The starting design was a 78-residue helical minibinder directed at a Chloroflexota protein containing a pyridoxamine 5'-phosphate oxidase N-terminal domain.

Target: MTSQIPESTRDLFERPILCALSTINPDGQPHTVPVWCDLESGHVRVNSPDNTKKARNMNEGSKVTVLIIDPQSPYHWVEVQGHIAEIKDESHGARDHINSLSMKYRGEPVYQSYGNVPQNRLMYVIQPDKVNGQ

Starting design: GMTVKEKFVESMKNAAWKSPGQNVEEILDMYDLKADKAKSNKEILKLFEEYIEIVKKKLKPEVLEQLKKDYEELKKEN

The predicted pose of the binder on its target:
């Protein structure tokens, strides 16, 4: 089924590979930035401070795309076209999530923001609508 | 020419380009949005001061010095 993450691409979400997250600006321009991600119960999860351009672009139902390319095998990649199904704040899992990503990508169990900037973090749960890859 | 906002955003991007780091892109994205919402050149200068405080311990010395120089030049114009 084209809306499920294929088993053959799960490694791309498990390894600490930066992914490209594309969101849509108010003027229709795609906004694409590198982010950390993981996969939980068939959903792609990303995390952001609440006051970034990507956060401004992501409300419940917003369309997004995630692309991960294996840097060691660049013909191995996954694209998830999906939508924001849930947005969770720090008291509802966002802090635990950014800490888990920090461990995955940095080996650091407690996330520390760049420059120790105070942040309100949000976890975005992305429901796949169409999945492509190889 | 470039507006005060545009000069600020370019200065941030140049500094980040020359001193890349984990999650620097999130701080750029945050301050780019703050600059878009700013209603005066004075507010931009305040954001620039805030940005320098955030990055001053993370940037290479020469990149920080250029960023501070950019700020002082922009301040003189406004």

The binder's second helix made most of the contact. Its D29, D32, L33 and D36 gathered around target K53, while E26 formed salt bridges with target K54 and R121. Binder V24 and I27, with I54, V55 and K58 from the third helix, packed against target Y114.

Nothing was assayed, and all structures and binding effects were computed. Each variant was compared with the parent sequence, meaning the best design up to that point.

## Variant 1: I27A

The short version for I27A was better predicted binding. Isoleucine had touched target Y114 and V117, whereas alanine reached only Y114. Binder Q22 and N23 gained hydrogen bonds to target Y111, although E26 lost its salt bridge to target K54. The smaller side chain may have let the helix settle differently. A27 was carried forward.

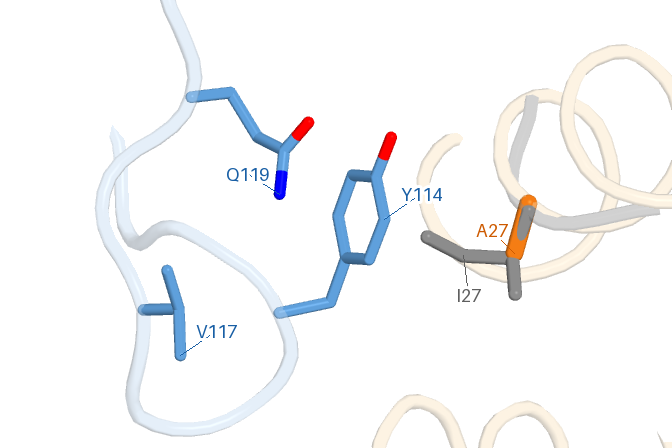
I27A near target Y114, V117 and Q119, with the old side chain gray, the new one orange and target residues blue. Throughout, dashed lines are the polar contacts of just the one model drawn; a bond that most other predictions lack is treated as absent in the text.

## Variant 2: D32N

The predicted call for D32N was a large loss of binding. Aspartate had formed a salt bridge with target K53, and the variant had no reliable docked position. Asparagine is similar in size but neutral, suggesting that the charge mattered.

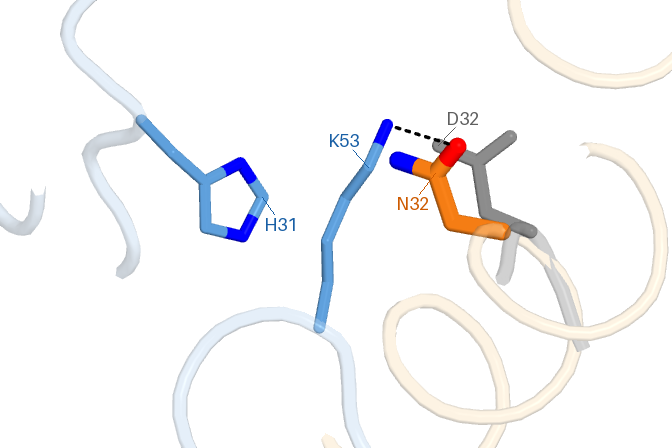
D32N beside target H31 and K53.

## Variant 3: D29Y/L33Q

The computed binding outlook for D29Y/L33Q was strongly negative. D29 had hydrogen-bonded to target H31 and the backbone of K53 and K54, while L33 lay against target T52, K53 and R56. The model could not place this variant confidently. Tyrosine probably fitted the aspartate's polar site poorly, but the swaps were not separated.

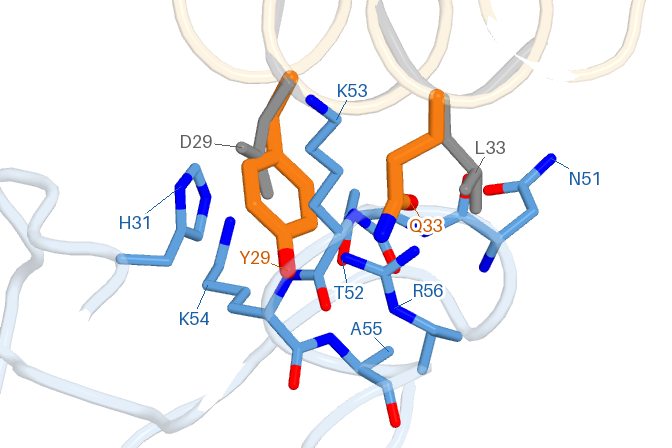
D29Y/L33Q, overlaid on the parent's pose, near target H31 and N51 through R56.

## Variant 4: K34I

Set against the parent sequence, K34I was predicted to bind far less well. The lysine had only grazed target N51, yet the variant found no dependable pose. The contacts did not explain so large an effect.

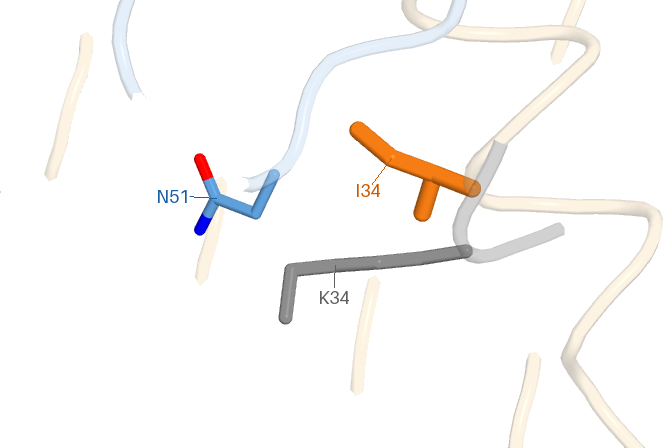
K34I, overlaid on the parent's pose, near target N51.

## Variant 5: D29P

With D29P, modelled binding suffered greatly. Proline still touched target T52 but lost the aspartate's hydrogen bonds and its salt bridge to target K54, and the binder shifted. Like tyrosine, proline lacks a carboxylate, the likely anchor here. It can also distort a helix.

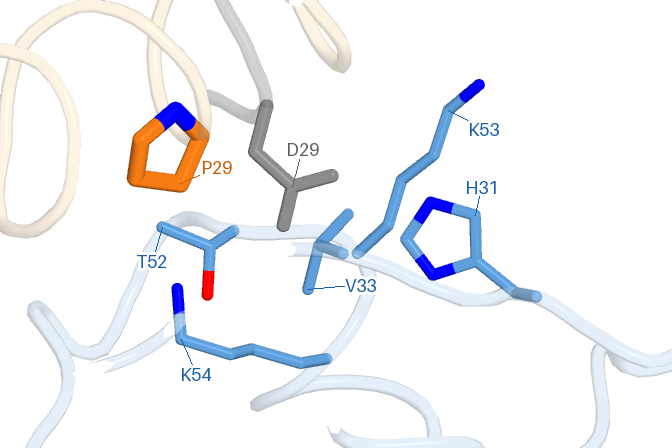
D29P among target H31, V33, T52, K53 and K54.

## Variant 6: E25F/L33Q

For E25F/L33Q, the short version was much worse expected binding. Phenylalanine packed on target P34, which glutamate had only brushed, and glutamine kept the leucine's contacts while adding a hydrogen bond to target R56. However, binder Q22 and N23 lost hydrogen bonds to target Y111 and Q112, respectively. Those losses may have outweighed the local gains, though neither swap could be singled out.

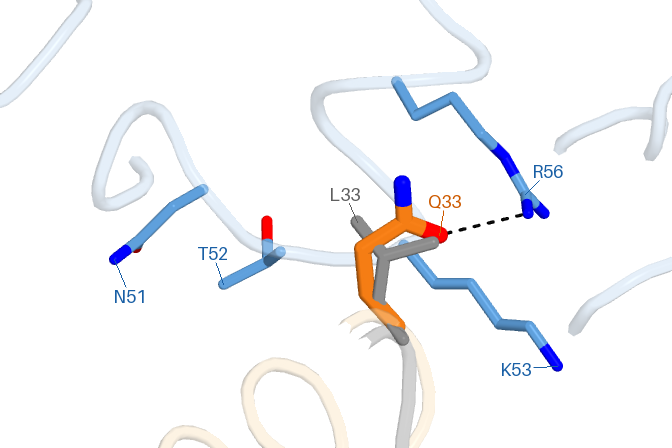
L33Q beside target N51, T52, K53 and R56.

## Variant 7: P20G/G21L

The computed binding call for P20G/G21L was a gain. Neither loop position had touched the target consistently. Now the G20 backbone hydrogen-bonded to target W36, L21 packed on target R106, and binder W17 lay against target A20, V33 and P34. Glycine's flexibility may have let the loop reach these surfaces, offsetting the hydrogen bonds that Q22 and N23 lost to target Y111. Both swaps were kept.

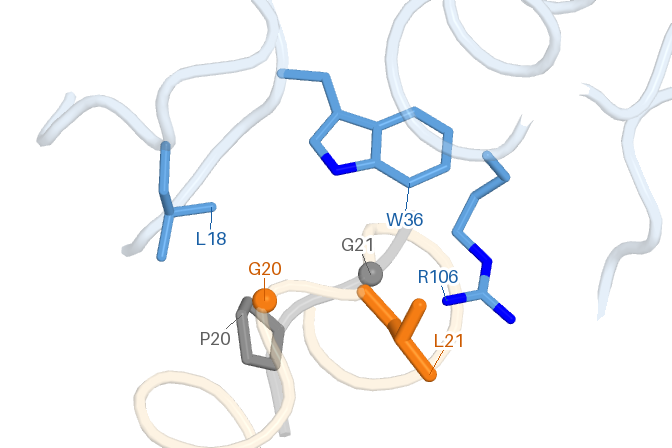
P20G/G21L near target L18, W36 and R106, with the old binder overlaid on the new pose.

## Variant 8: L21I/L28I/D32T

The outlook for L21I/L28I/D32T was much weaker predicted binding. In the parent, L21 had met target R106, L28 had skimmed target V33, and D32 had paired with target K53. No trustworthy pose emerged. Removing the charge at 32 was a plausible cause, echoing D32N, but the isoleucines could have contributed.

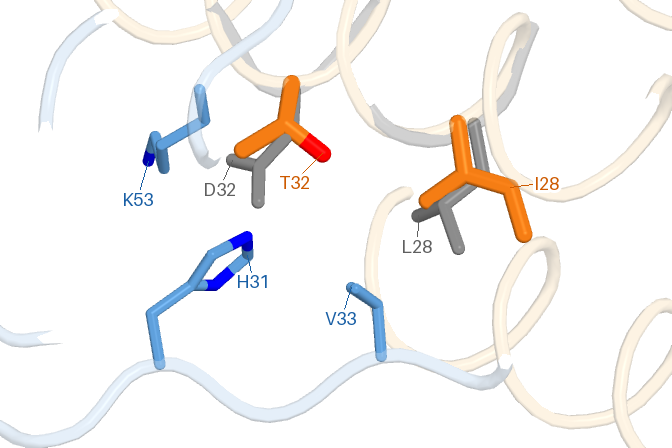
D32T and L28I, overlaid on the parent's pose, near target H31, V33 and K53.

## Variant 9: E26D

Compared with the parent sequence, E26D was about equal in predicted binding. The shorter acid retained the salt bridge to target R121 and the hydrogen bond to Y111, and added a bridge to target K54. Binder Q22 lost its bond to the target N47 backbone. Either acid appeared adequate, and E26 stayed.

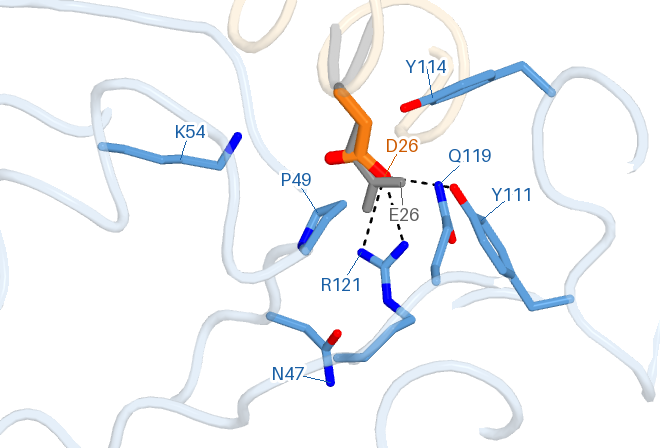
E26D amid target P49, K54, Y111, Y114 and R121.

## Variant 10: N23P

With N23P, predicted binding improved. Proline gave up the asparagine's hydrogen bonds to target Y111 and Q112 but still packed on Y111 and S113, and binder K58 gained a bond to the target Q112 backbone. Proline often suits the first turn of a helix and may have stiffened this one. P23 joined the parent sequence.

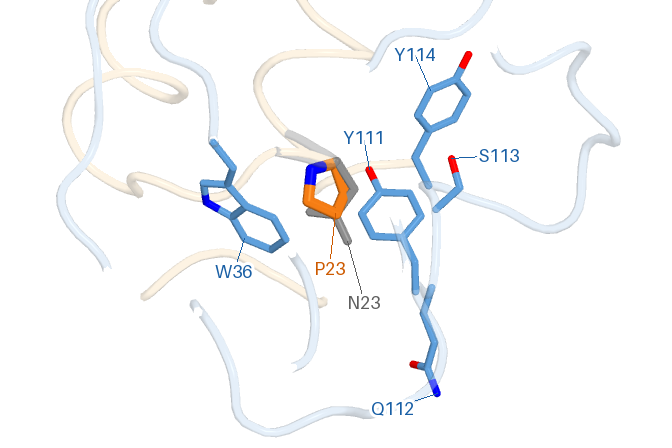
N23P beside target W36 and Y111 through Y114.

## Variant 11: L28A/M30Y/I54A

In short, L28A/M30Y/I54A was predicted to bind better. A28 lost the leucine's faint contact with target V33. Y30 retained the methionine's contact with target N51 but not Y114, while A54, like the isoleucine, packed on target Y114. Binder Q22 newly reached target I98. Reduced bulk may have eased the fit, but no swap was isolated, and all three were retained.

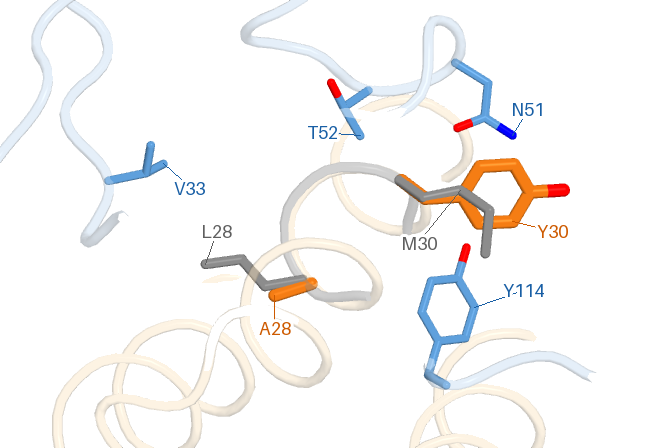
M30Y and L28A near target V33, N51, T52 and Y114.

## Variant 12: L21V/Q22T/D32E

The model's call for L21V/Q22T/D32E was a large loss of binding. Valine scarcely reached target R106, on which leucine had packed. Threonine hydrogen-bonded to target W36 but lost the glutamine's contacts with N47 and I98. E32 preserved the salt bridge to target K53, so suspicion fell on the shortened side chains, without proof against either.

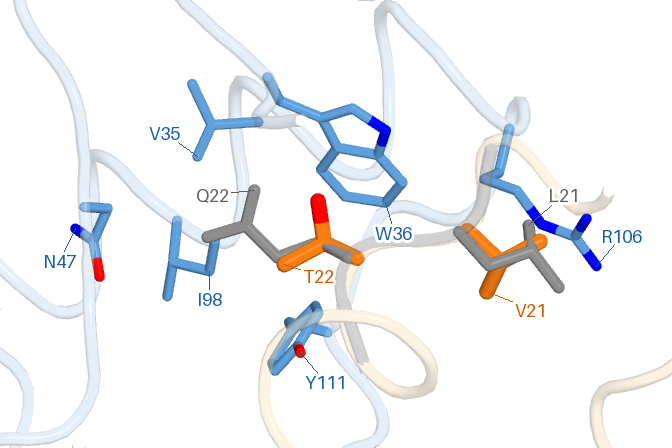
Q22T and L21V near target W36, N47, I98, R106 and Y111.

## Variant 13: K13W

The modelled binding outlook for K13W was neutral. Tryptophan traded the lysine's hydrogen bond to the target T32 backbone for packing on target V33 and P34, while binder W17 lost contact with target A20. The changes apparently balanced, and K13 remained.

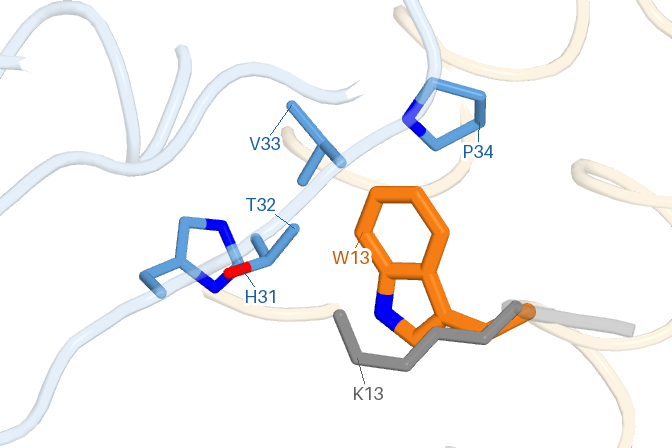
K13W beside target H31, T32, V33 and P34.

## Variant 14: Q22V

Set beside the parent sequence, Q22V was far inferior in computed binding. Glutamine had hydrogen-bonded to the backbone of target W36 and N47 and packed on W36, I98 and Y111. Valine touched only W36, and binder G20 also lost its bond to that residue. Together with the threonine variant, this suggested that the site needed both reach and a polar tip.

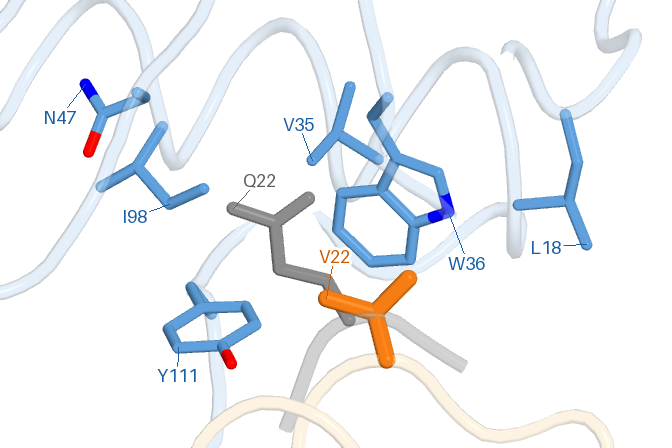
Q22V among target V35, W36, N47, I98 and Y111.

## Variant 15: L21K/E26D

With L21K/E26D, expected binding was essentially unaffected. Lysine packed on target R106 as leucine had, despite bringing like charges together, and D26 again bridged to target K54 and R121. Reach may have mattered more than charge at 21. Neither swap was adopted.

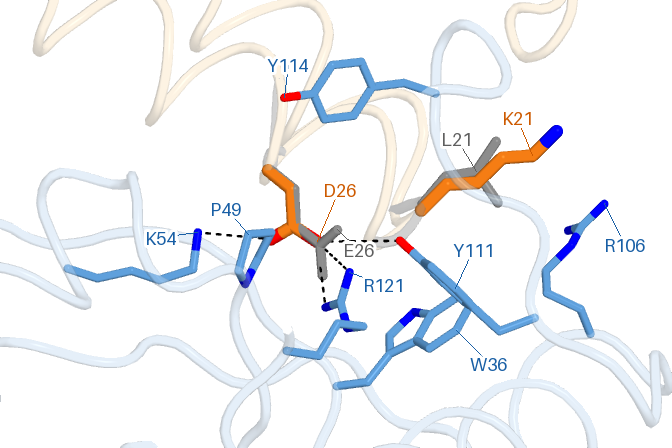
E26D and L21K near target K54, R106, Y111, Y114 and R121.

## Variant 16: E25R

The short version for E25R was worse predicted binding. Glutamate had by now packed on target V33 and P34 and formed a salt bridge with target K54. Arginine touched target L18 and P34 but lost that bridge, and binder W17 and G20 lost contacts too. Like phenylalanine earlier, a bulky replacement without negative charge seemed ill suited here. E25 was kept.

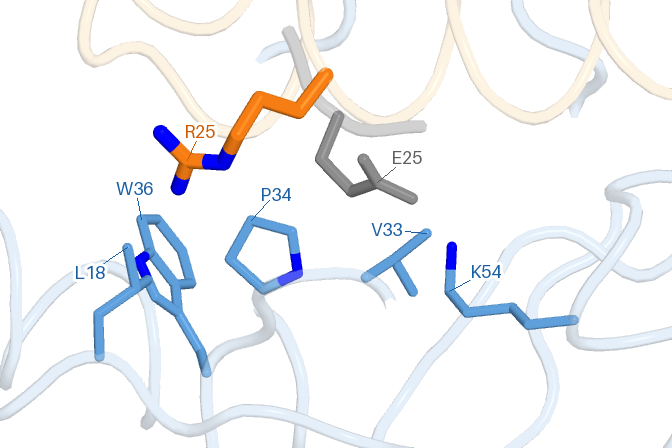
E25R near target L18, V33, P34, W36 and K54.

## The final design

The best design was variant 11, which combined P20G/G21L/N23P/I27A/L28A/M30Y/I54A. Its interface was modelled with confidence, and it was predicted to bind far better than the starting design.

Final design: GMTVKEKFVESMKNAAWKSGLQPVEEAADYYDLKADKAKSNKEILKLFEEYIEAVKKKLKPEVLEQLKKDYEELKKEN

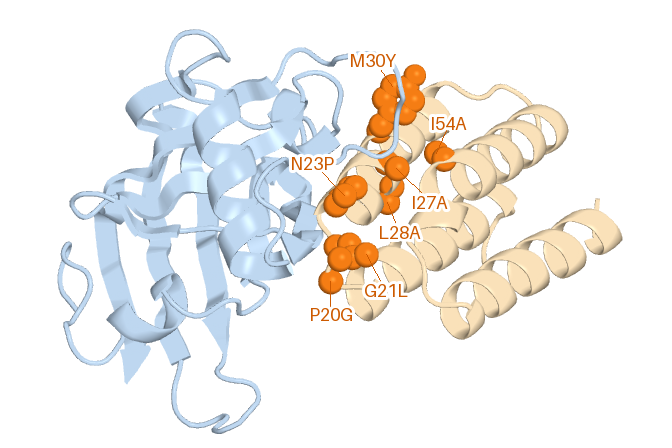
The final complex, with the target pale blue, the binder pale orange and side chains that differ from the start as orange spheres.

The predictions favored acidic binder residues facing the target's basic patch: D29 at H31, K53 and K54, D32 and D36 at K53, E25 at K54, and either acid at binder position 26 for R121. They also favored glutamine at binder position 22, long enough to reach the target backbone at W36 and N47.

Around these anchors, the preferred binder had a flexible G20, leucine or perhaps lysine at 21 against target R106, and W17 over target V33 and P34. Compact binder residues P23, A27 and A54 suited the target's Y111 to Y114 loop, alongside hydrogen bonds from binder K58.

The swaps to avoid, by these predictions, were those removing the acid at binder positions 25, 29 or 32, placing short branched side chains at 22 and possibly 21, or putting isoleucine at 34.